# A minibinder for an archaeal IclR-type helix-turn-helix protein

The target is an archaeal protein containing an IclR-type helix-turn-helix domain, and the sequence here may represent only one domain of it. The site spans a helical face and the neighbouring strands, where aromatic and basic side chains lie beside accessible backbone.

Target sequence: MQQLISGRKIEDDSRKDAILEVISDKYCRAILENSMEKPKSAMEISAETKIPISTVYRRLQTLHDNKLLGISGSISEDGKKYFLYKSRIKAIATSFNGGNIEVEVVPNIS

Starting 65-residue binder: QRARTFEPELYPDNSEARREVAEFYRDEMREMMEHLREHGSEEEREDGAEFIREFREWLREYLNN

Predicted complex (target, then binder):
């Protein structure tokens, strides 16, 4: 297993478990990937990933609770307030060796 | 134009910052409801209604009012 060059090692076991559980979910992975390059609204994420909107919102909440998303606010031309979501991570490396889980994350600084 | 960054989990209880971000949450939930009414399946509408009910309870506690 090759270590990520810019990766940050996660030391807390409960944090490791939370990250592993989140990335095991295909919807969470799709949302993270879809929101890495630029901030996106929930409607944009839903349309682009083809995940139903309520499922997107549930996963956005899960991802945010686990500190994997940044949230910003925008206002449309007709005055409607909405969030833009962006992945805080670009990559995760995991290994299971000798009964131990190692997790590294690469921050998304773009 | 630059987007305003929010960190809702860090805002103090009963703060103007929490009330401000709550306006964004409310507008988003309204937009989700409108989308589901126009385009959602029966299953999607039922799931969305349940999410909104749970979310309203969370928001009430978040605002501590």
């Amino acid at each position: 297993m090759q270590q990520l060059i810019s990766g940050r090692k996660i030391e807390d076991d409960s944090r490791k478990d939370a990250i592993l559980e989140v990335i095991s979910d295909k919807y969470c992975r799709a949302i993270l990937e879809n929101s890495m390059e630029k901030p996106k609204s929930a409607m944009e994420i839903s349309a682009e990933t083809k995940i139903p909107i309520s499922t997107v919102y549930r996963r956005l909440q899960t991802l945010h609770d686990n500190k994997l998303l940044g949230i910003s606010g925008s206002i449309s031309e007709d005055g409607k307030k909405y969030f833009l979501y962006k992945s805080r991570i670009k990559a995760i490396a995991t290994s299971f060796n000798g009964g131990n889980i190692e997790v590294e994350v690469v921050p998304n600084i773009s | 134009q630059r987007a305003r960054t929010f960190e809702p989990e860090l805002y103090p209880d009963n703060s103007e910052a929490r009330r401000e971000v709550a306006e964004f949450y409310r507008d988003e939930m309204r937009e989700m409801m409108e989308h589901l009414r126009e385009h959602g399946s029966e299953e999607e509408r039922e799931d969305g209604a349940e999410f909104i009910r749970e979310f309203r309870e969370w928001l009430r506690e978040y605002l501590n009012n």

The binder's N-terminal loop pairs with the target strand at I71 and G73. Its first helix runs across target K80 to F83 and on to Y57 and I53, while its second meets target S54 and R58. All structures and binding effects described here are computed predictions, not experimental results.

Each candidate is made from, and compared with, the parent sequence, meaning the best design so far. Mutations always refer to the binder.

## The N-terminal loop and the helical contacts

The first candidate combines E9L, M32Q and D47I, and ranks far worse. In the parent sequence, loop residue E9 hydrogen-bonds to target H64, M32 in helix 1 rests against target I53, S54 and Y57, and D47 in helix 2 makes polar contacts with target S54 and R58. The mutations remove carboxylates and make a packing residue polar, but the candidate cannot be placed reliably and their effects cannot be separated.

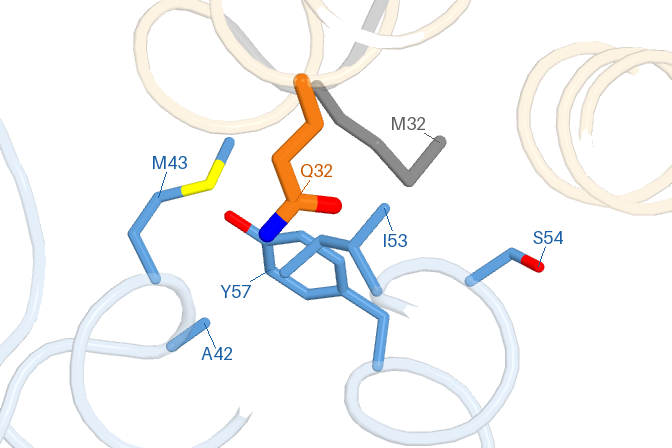
M32Q, overlaid on the parent pose near target M43, I53, S54 and Y57, with the old side chain gray, the new one orange and target residues blue. These views use one predicted model apiece and draw its polar contacts as dashes; the text goes by what most predictions agree on, which may be fewer bonds.

P8L leaves the ranking essentially unchanged and is not kept. The proline only grazes target H64, whereas leucine lies against target G73 and F83. The loop also trades its backbone bonds to target I71 and G73 for bonds to S74 and I75, so gains and losses may cancel.

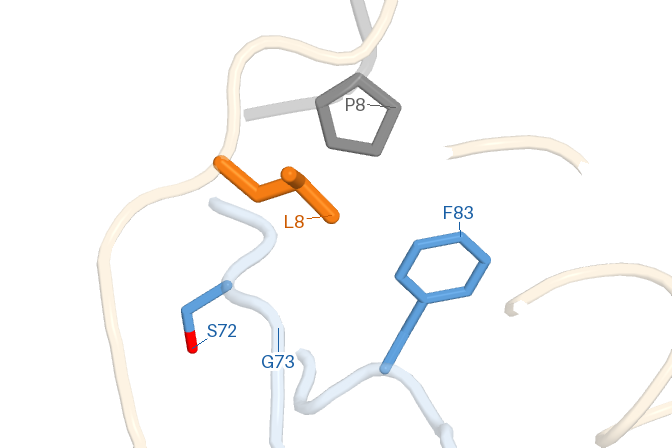
P8L near target S72, G73 and F83, with the old binder overlaid on the new pose.

E28A is predicted to impair binding. From helix 1, the glutamate fits against target Y57, Y82 and F83 and hydrogen-bonds to Y85 and the backbone of F83. Alanine retains only the Y57 contact, suggesting that this position needs both reach and a polar tip.

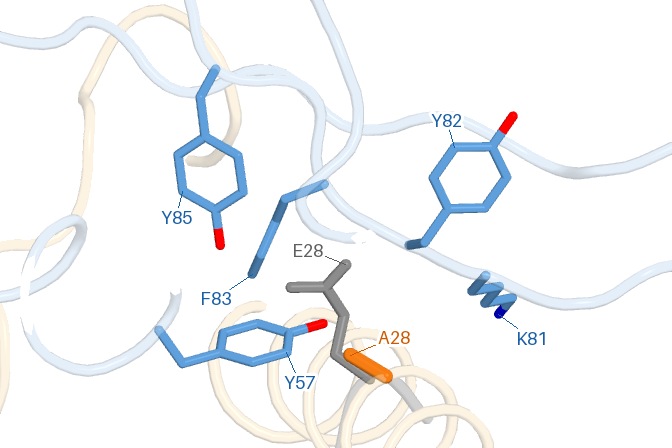
E28A among target Y57, Y82, F83 and Y85.

Together, E9R, D27H and E54A rank far worse. Histidine in helix 1 leans on target K80 and K81 but lacks the aspartate's hydrogen bond to the K81 backbone. Binder position 9 loses its bond to target H64, position 54 loses its salt bridge to target R58, and the loop's strand pairing shifts. Any of these changes could contribute.

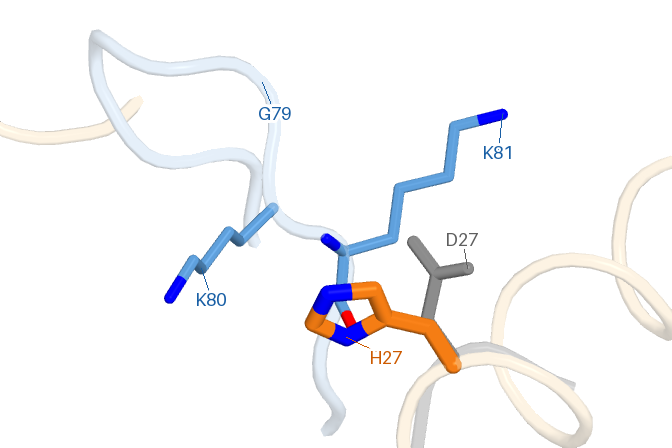
D27H beside target G79, K80 and K81.

The E28D candidate ranks worse. Aspartate preserves the charge but is a methylene shorter, and like alanine it keeps only the contact with target Y57. Negative charge appears insufficient if the side chain cannot reach target Y85 and the F83 backbone.

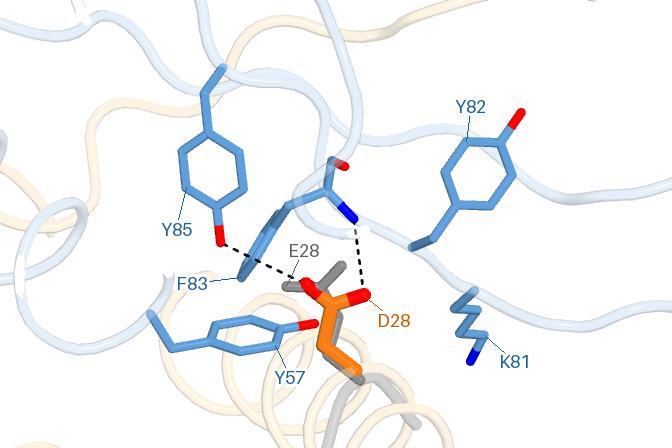
E28D with target Y57, Y82, F83 and Y85.

E54Q makes no appreciable difference to the ranking and is set aside. The salt bridge from helix 2 to target R58 gives way to a glancing contact, so this charge pair seems dispensable, perhaps because binder D47 also engages that arginine.

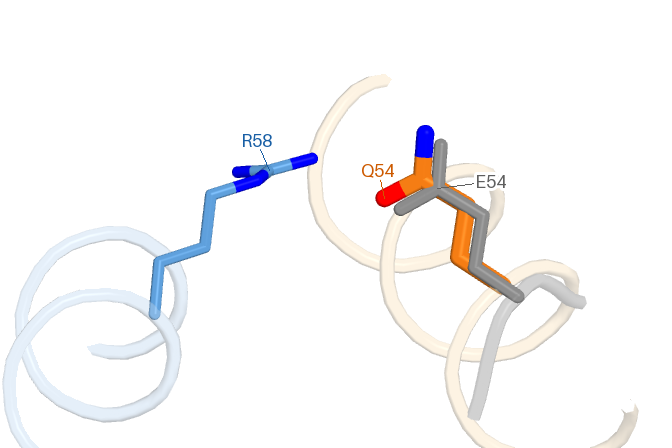
E54Q beside target R58.

E28K is predicted to impair binding severely. No dependable bound structure emerges, so the reason is an inference: lysine cannot accept hydrogen bonds from target Y85 or the F83 backbone, and it brings positive charge near target K81.

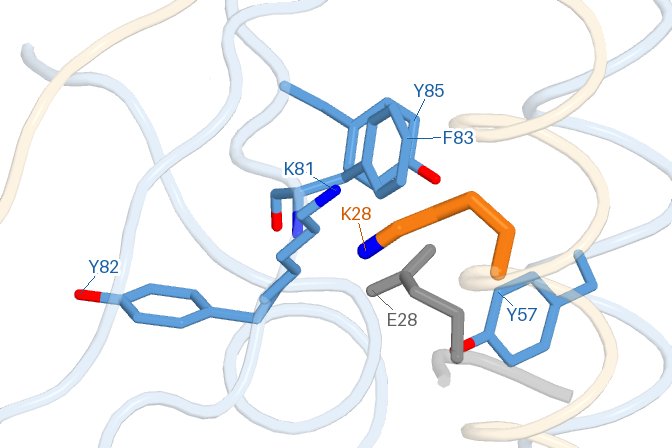
E28K near target Y57, K81, F83 and Y85.

## Packing around target Y57 and F83

F51L ranks better and becomes the parent sequence. The phenylalanine in helix 2 contacts target Y57 and R58, and leucine keeps these while adding target S54. The smaller, branched side chain may fit this helical face more closely. The gain comes even though binder V21 leaves target F83 and binder D47 loses a backbone hydrogen bond to target R58.

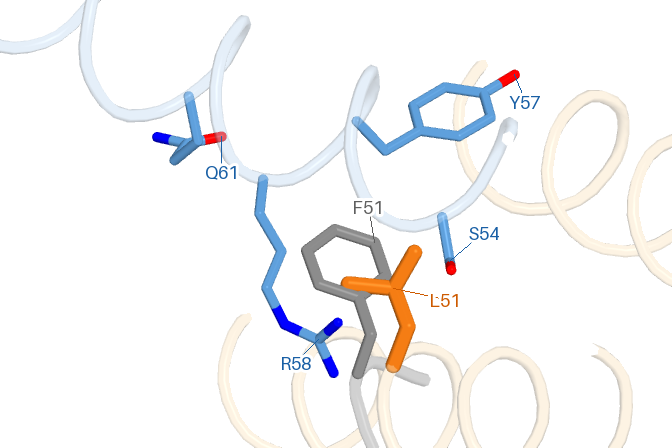
F51L against target S54, Y57, R58 and Q61.

With F24D, the design ranks far worse than the new parent sequence. The phenylalanine in helix 1 covers target G73, K81, Y82 and F83. Aspartate forms a salt bridge with K81 but gives up G73 and Y82, and binder D27 loses its hold on target K81. A charge pair seems a poor substitute for broad nonpolar packing here.

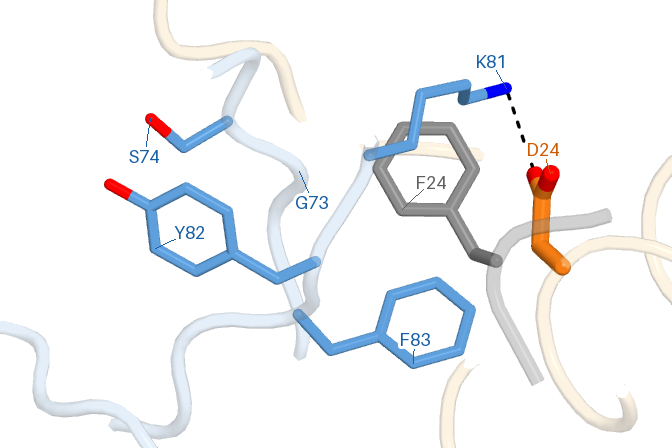
F24D near target G73, K81, Y82 and F83.

## The N-terminus and the faces of the helices

R2F ranks level with the parent sequence, which is retained. Neither arginine nor phenylalanine makes a persistent target contact from this loop position, which may be why so large a chemical change matters so little.

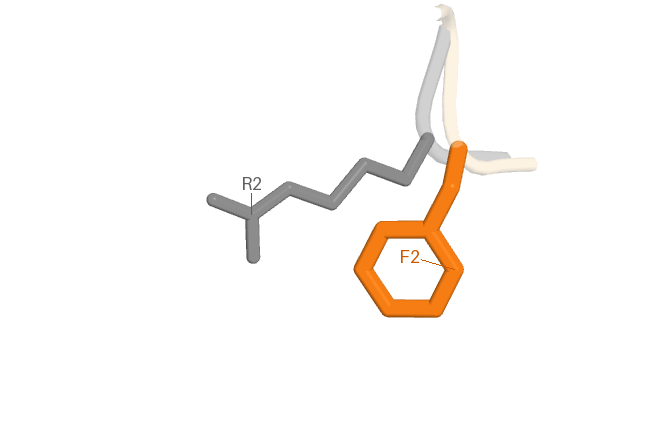
R2F, with no target residue close enough to draw.

Combining D47Y, L51K and E54Y in helix 2 is predicted to impair binding greatly. The tyrosines replace the acids that pair with target R58, and lysine puts a positive charge where leucine sits against that arginine. Repulsion is plausible, but the binder's placement is too uncertain to show it, and no mutation is isolated.

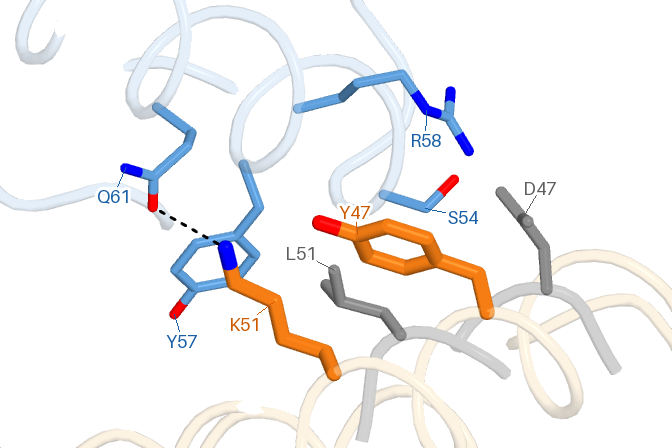
D47Y and L51K near target S54, Y57, R58 and Q61.

A candidate carrying E28Y, M32F and F55Q ranks far worse. Rings replace the glutamate that bonds to target F83 and Y85 and the flexible methionine over target I53, while helix 2 loses a ring that brushes target Y57 and Q61. Crowding along helix 1 is one possible cause, though there is no trustworthy pose to confirm it.

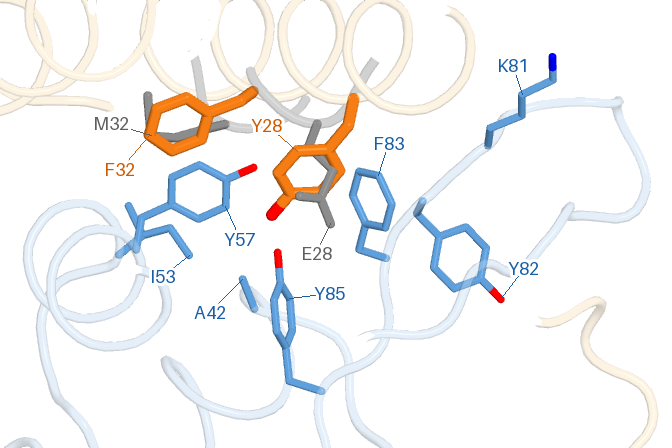
E28Y and M32F with target I53, Y57, Y82, F83 and Y85.

E28R also ranks far worse, and its position on the target is unresolved. Like lysine, arginine is a long, positive hydrogen-bond donor, probably ill suited to a spot where target Y85 and the F83 backbone engage an acceptor.

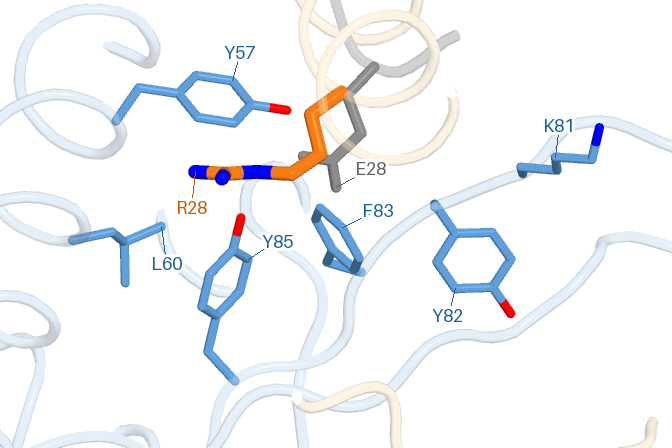
E28R, overlaid on the parent pose near target Y57, L60, F83 and Y85.

E28W, M29I and E54D together are predicted to impair binding sharply. Tryptophan puts bulk in place of the glutamate's hydrogen bonds, isoleucine adds branching where methionine meets target Y57, and aspartate shortens the acid facing target R58. Earlier results make E28W a suspect, but this candidate yields no reliable complex and does not single it out.

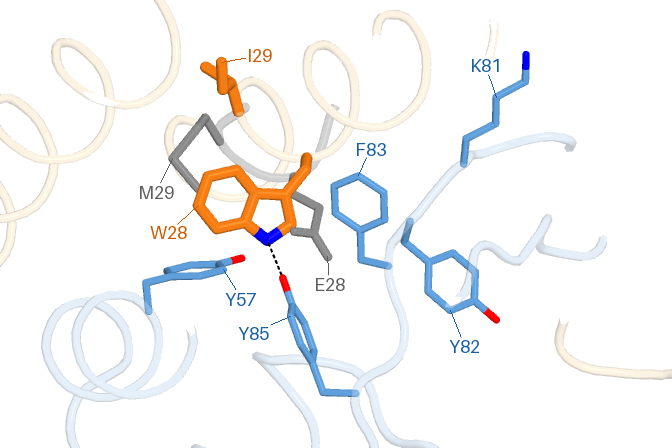
E28W and M29I near target Y57, Y82, F83 and Y85.

## Along the target's strands

The combination of Q1P, A3G and F24D ranks far worse. Binder positions 1 and 3 have only marginal contacts to begin with, while aspartate at 24 again abandons target G73 and Y82. Since F24D alone causes a large drop, it could account for this one.

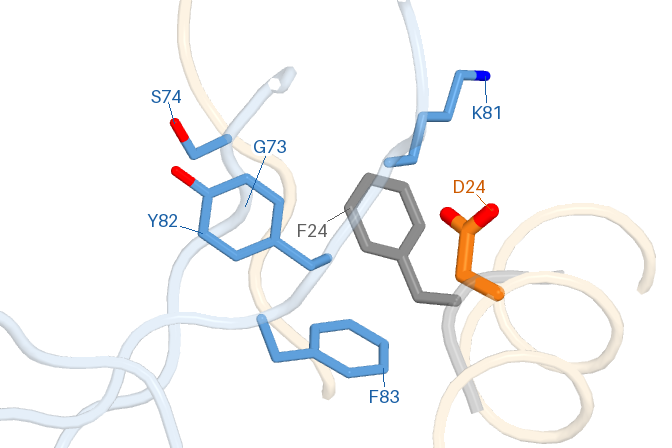
F24D with target G73, S74, K81, Y82 and F83.

On its own, A3G ranks worse. Alanine skims target S72, G73 and L84, whereas glycine skims S74 and I75. The loop slips, with binder F6 leaving target I71 and replacing binder R4 as the backbone partner of target G73. Glycine's flexibility may be the cost, but P8L rearranges the loop without penalty, so contacts alone do not explain the result.

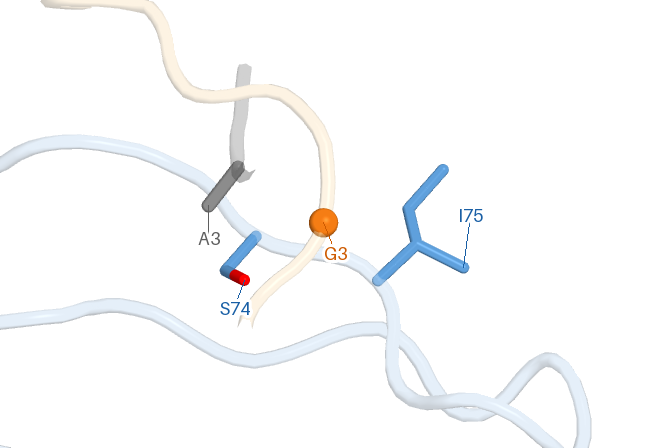
A3G near target S74 and I75, with the old binder overlaid on the new pose.

R4K, F6L and E9D are jointly predicted to impair binding. Lysine preserves the backbone bond to target G73, and position 9 remains at the fringe of target H64. Leucine keeps contact with target S72, G73 and F83 but loses the packing and backbone bond at I71. That loss may outweigh new polar contacts from binder E7, although F6L is not tested alone.

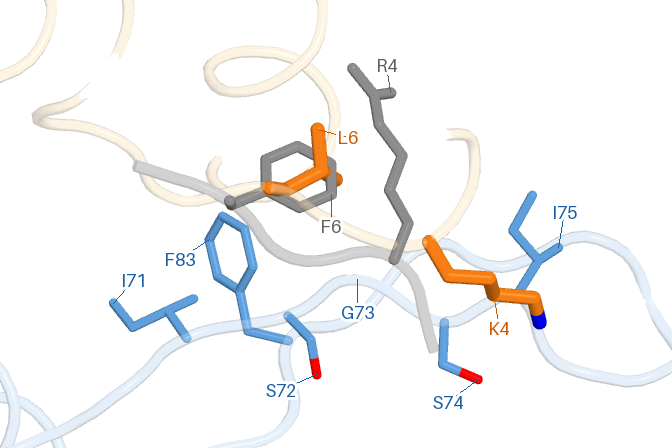
F6L and R4K along target I71 to I75 and F83.

The candidate with R2F, E28Q and E31D ranks better, and all three mutations are kept. Glutamine reproduces the glutamate's packing and its hydrogen bonds to target Y85 and the F83 backbone, without the charge. Aspartate at 31 no longer packs against target K80 but keeps the salt bridge, and binder E34 now pairs with that lysine too. Binder F2, which made no difference alone, just brushes target G73. The gain cannot be assigned to any one mutation.

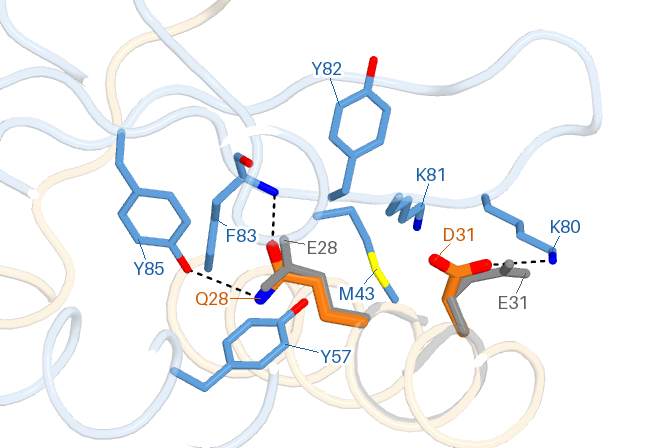
E28Q and E31D with target Y57, K80, Y82, F83 and Y85.

## The interface as a whole

The best design carries R2F, E28Q, E31D and F51L. It ranks far better than the starting binder, and its interface is predicted with confidence.

Final sequence: QFARTFEPELYPDNSEARREVAEFYRDQMRDMMEHLREHGSEEEREDGAELIREFREWLREYLNN

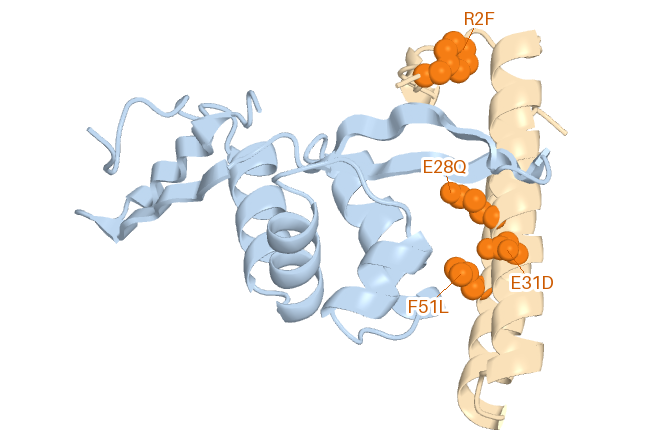
The final complex, with the target pale blue, the binder pale orange and side chains that differ from the start as orange spheres.

The predictions favor an interface centred on binder positions 24 and 28. Position 24 appears to need a broad hydrophobic side chain, such as phenylalanine, over target G73, Y82 and F83. Position 28 suits glutamate or glutamine, long enough to accept hydrogen bonds from target Y85 and the F83 backbone. At binder position 51, leucine is preferred to phenylalanine against target S54, Y57 and R58.

In the loop, alanine is favored over glycine at position 3. Binder F6, D27, M32 and D47 also look worth keeping, although the evidence comes only from combined mutations. Acids facing target K80 and R58 suit the modelled interface, while binder positions 2, 8 and 54 each tolerate the single substitution tried.

The predictions argue against aspartate at 24 and against short or positive side chains at 28. Less certainly, they also disfavor aromatic residues at 28, and removing the acids around target R58 while placing a lysine beside it.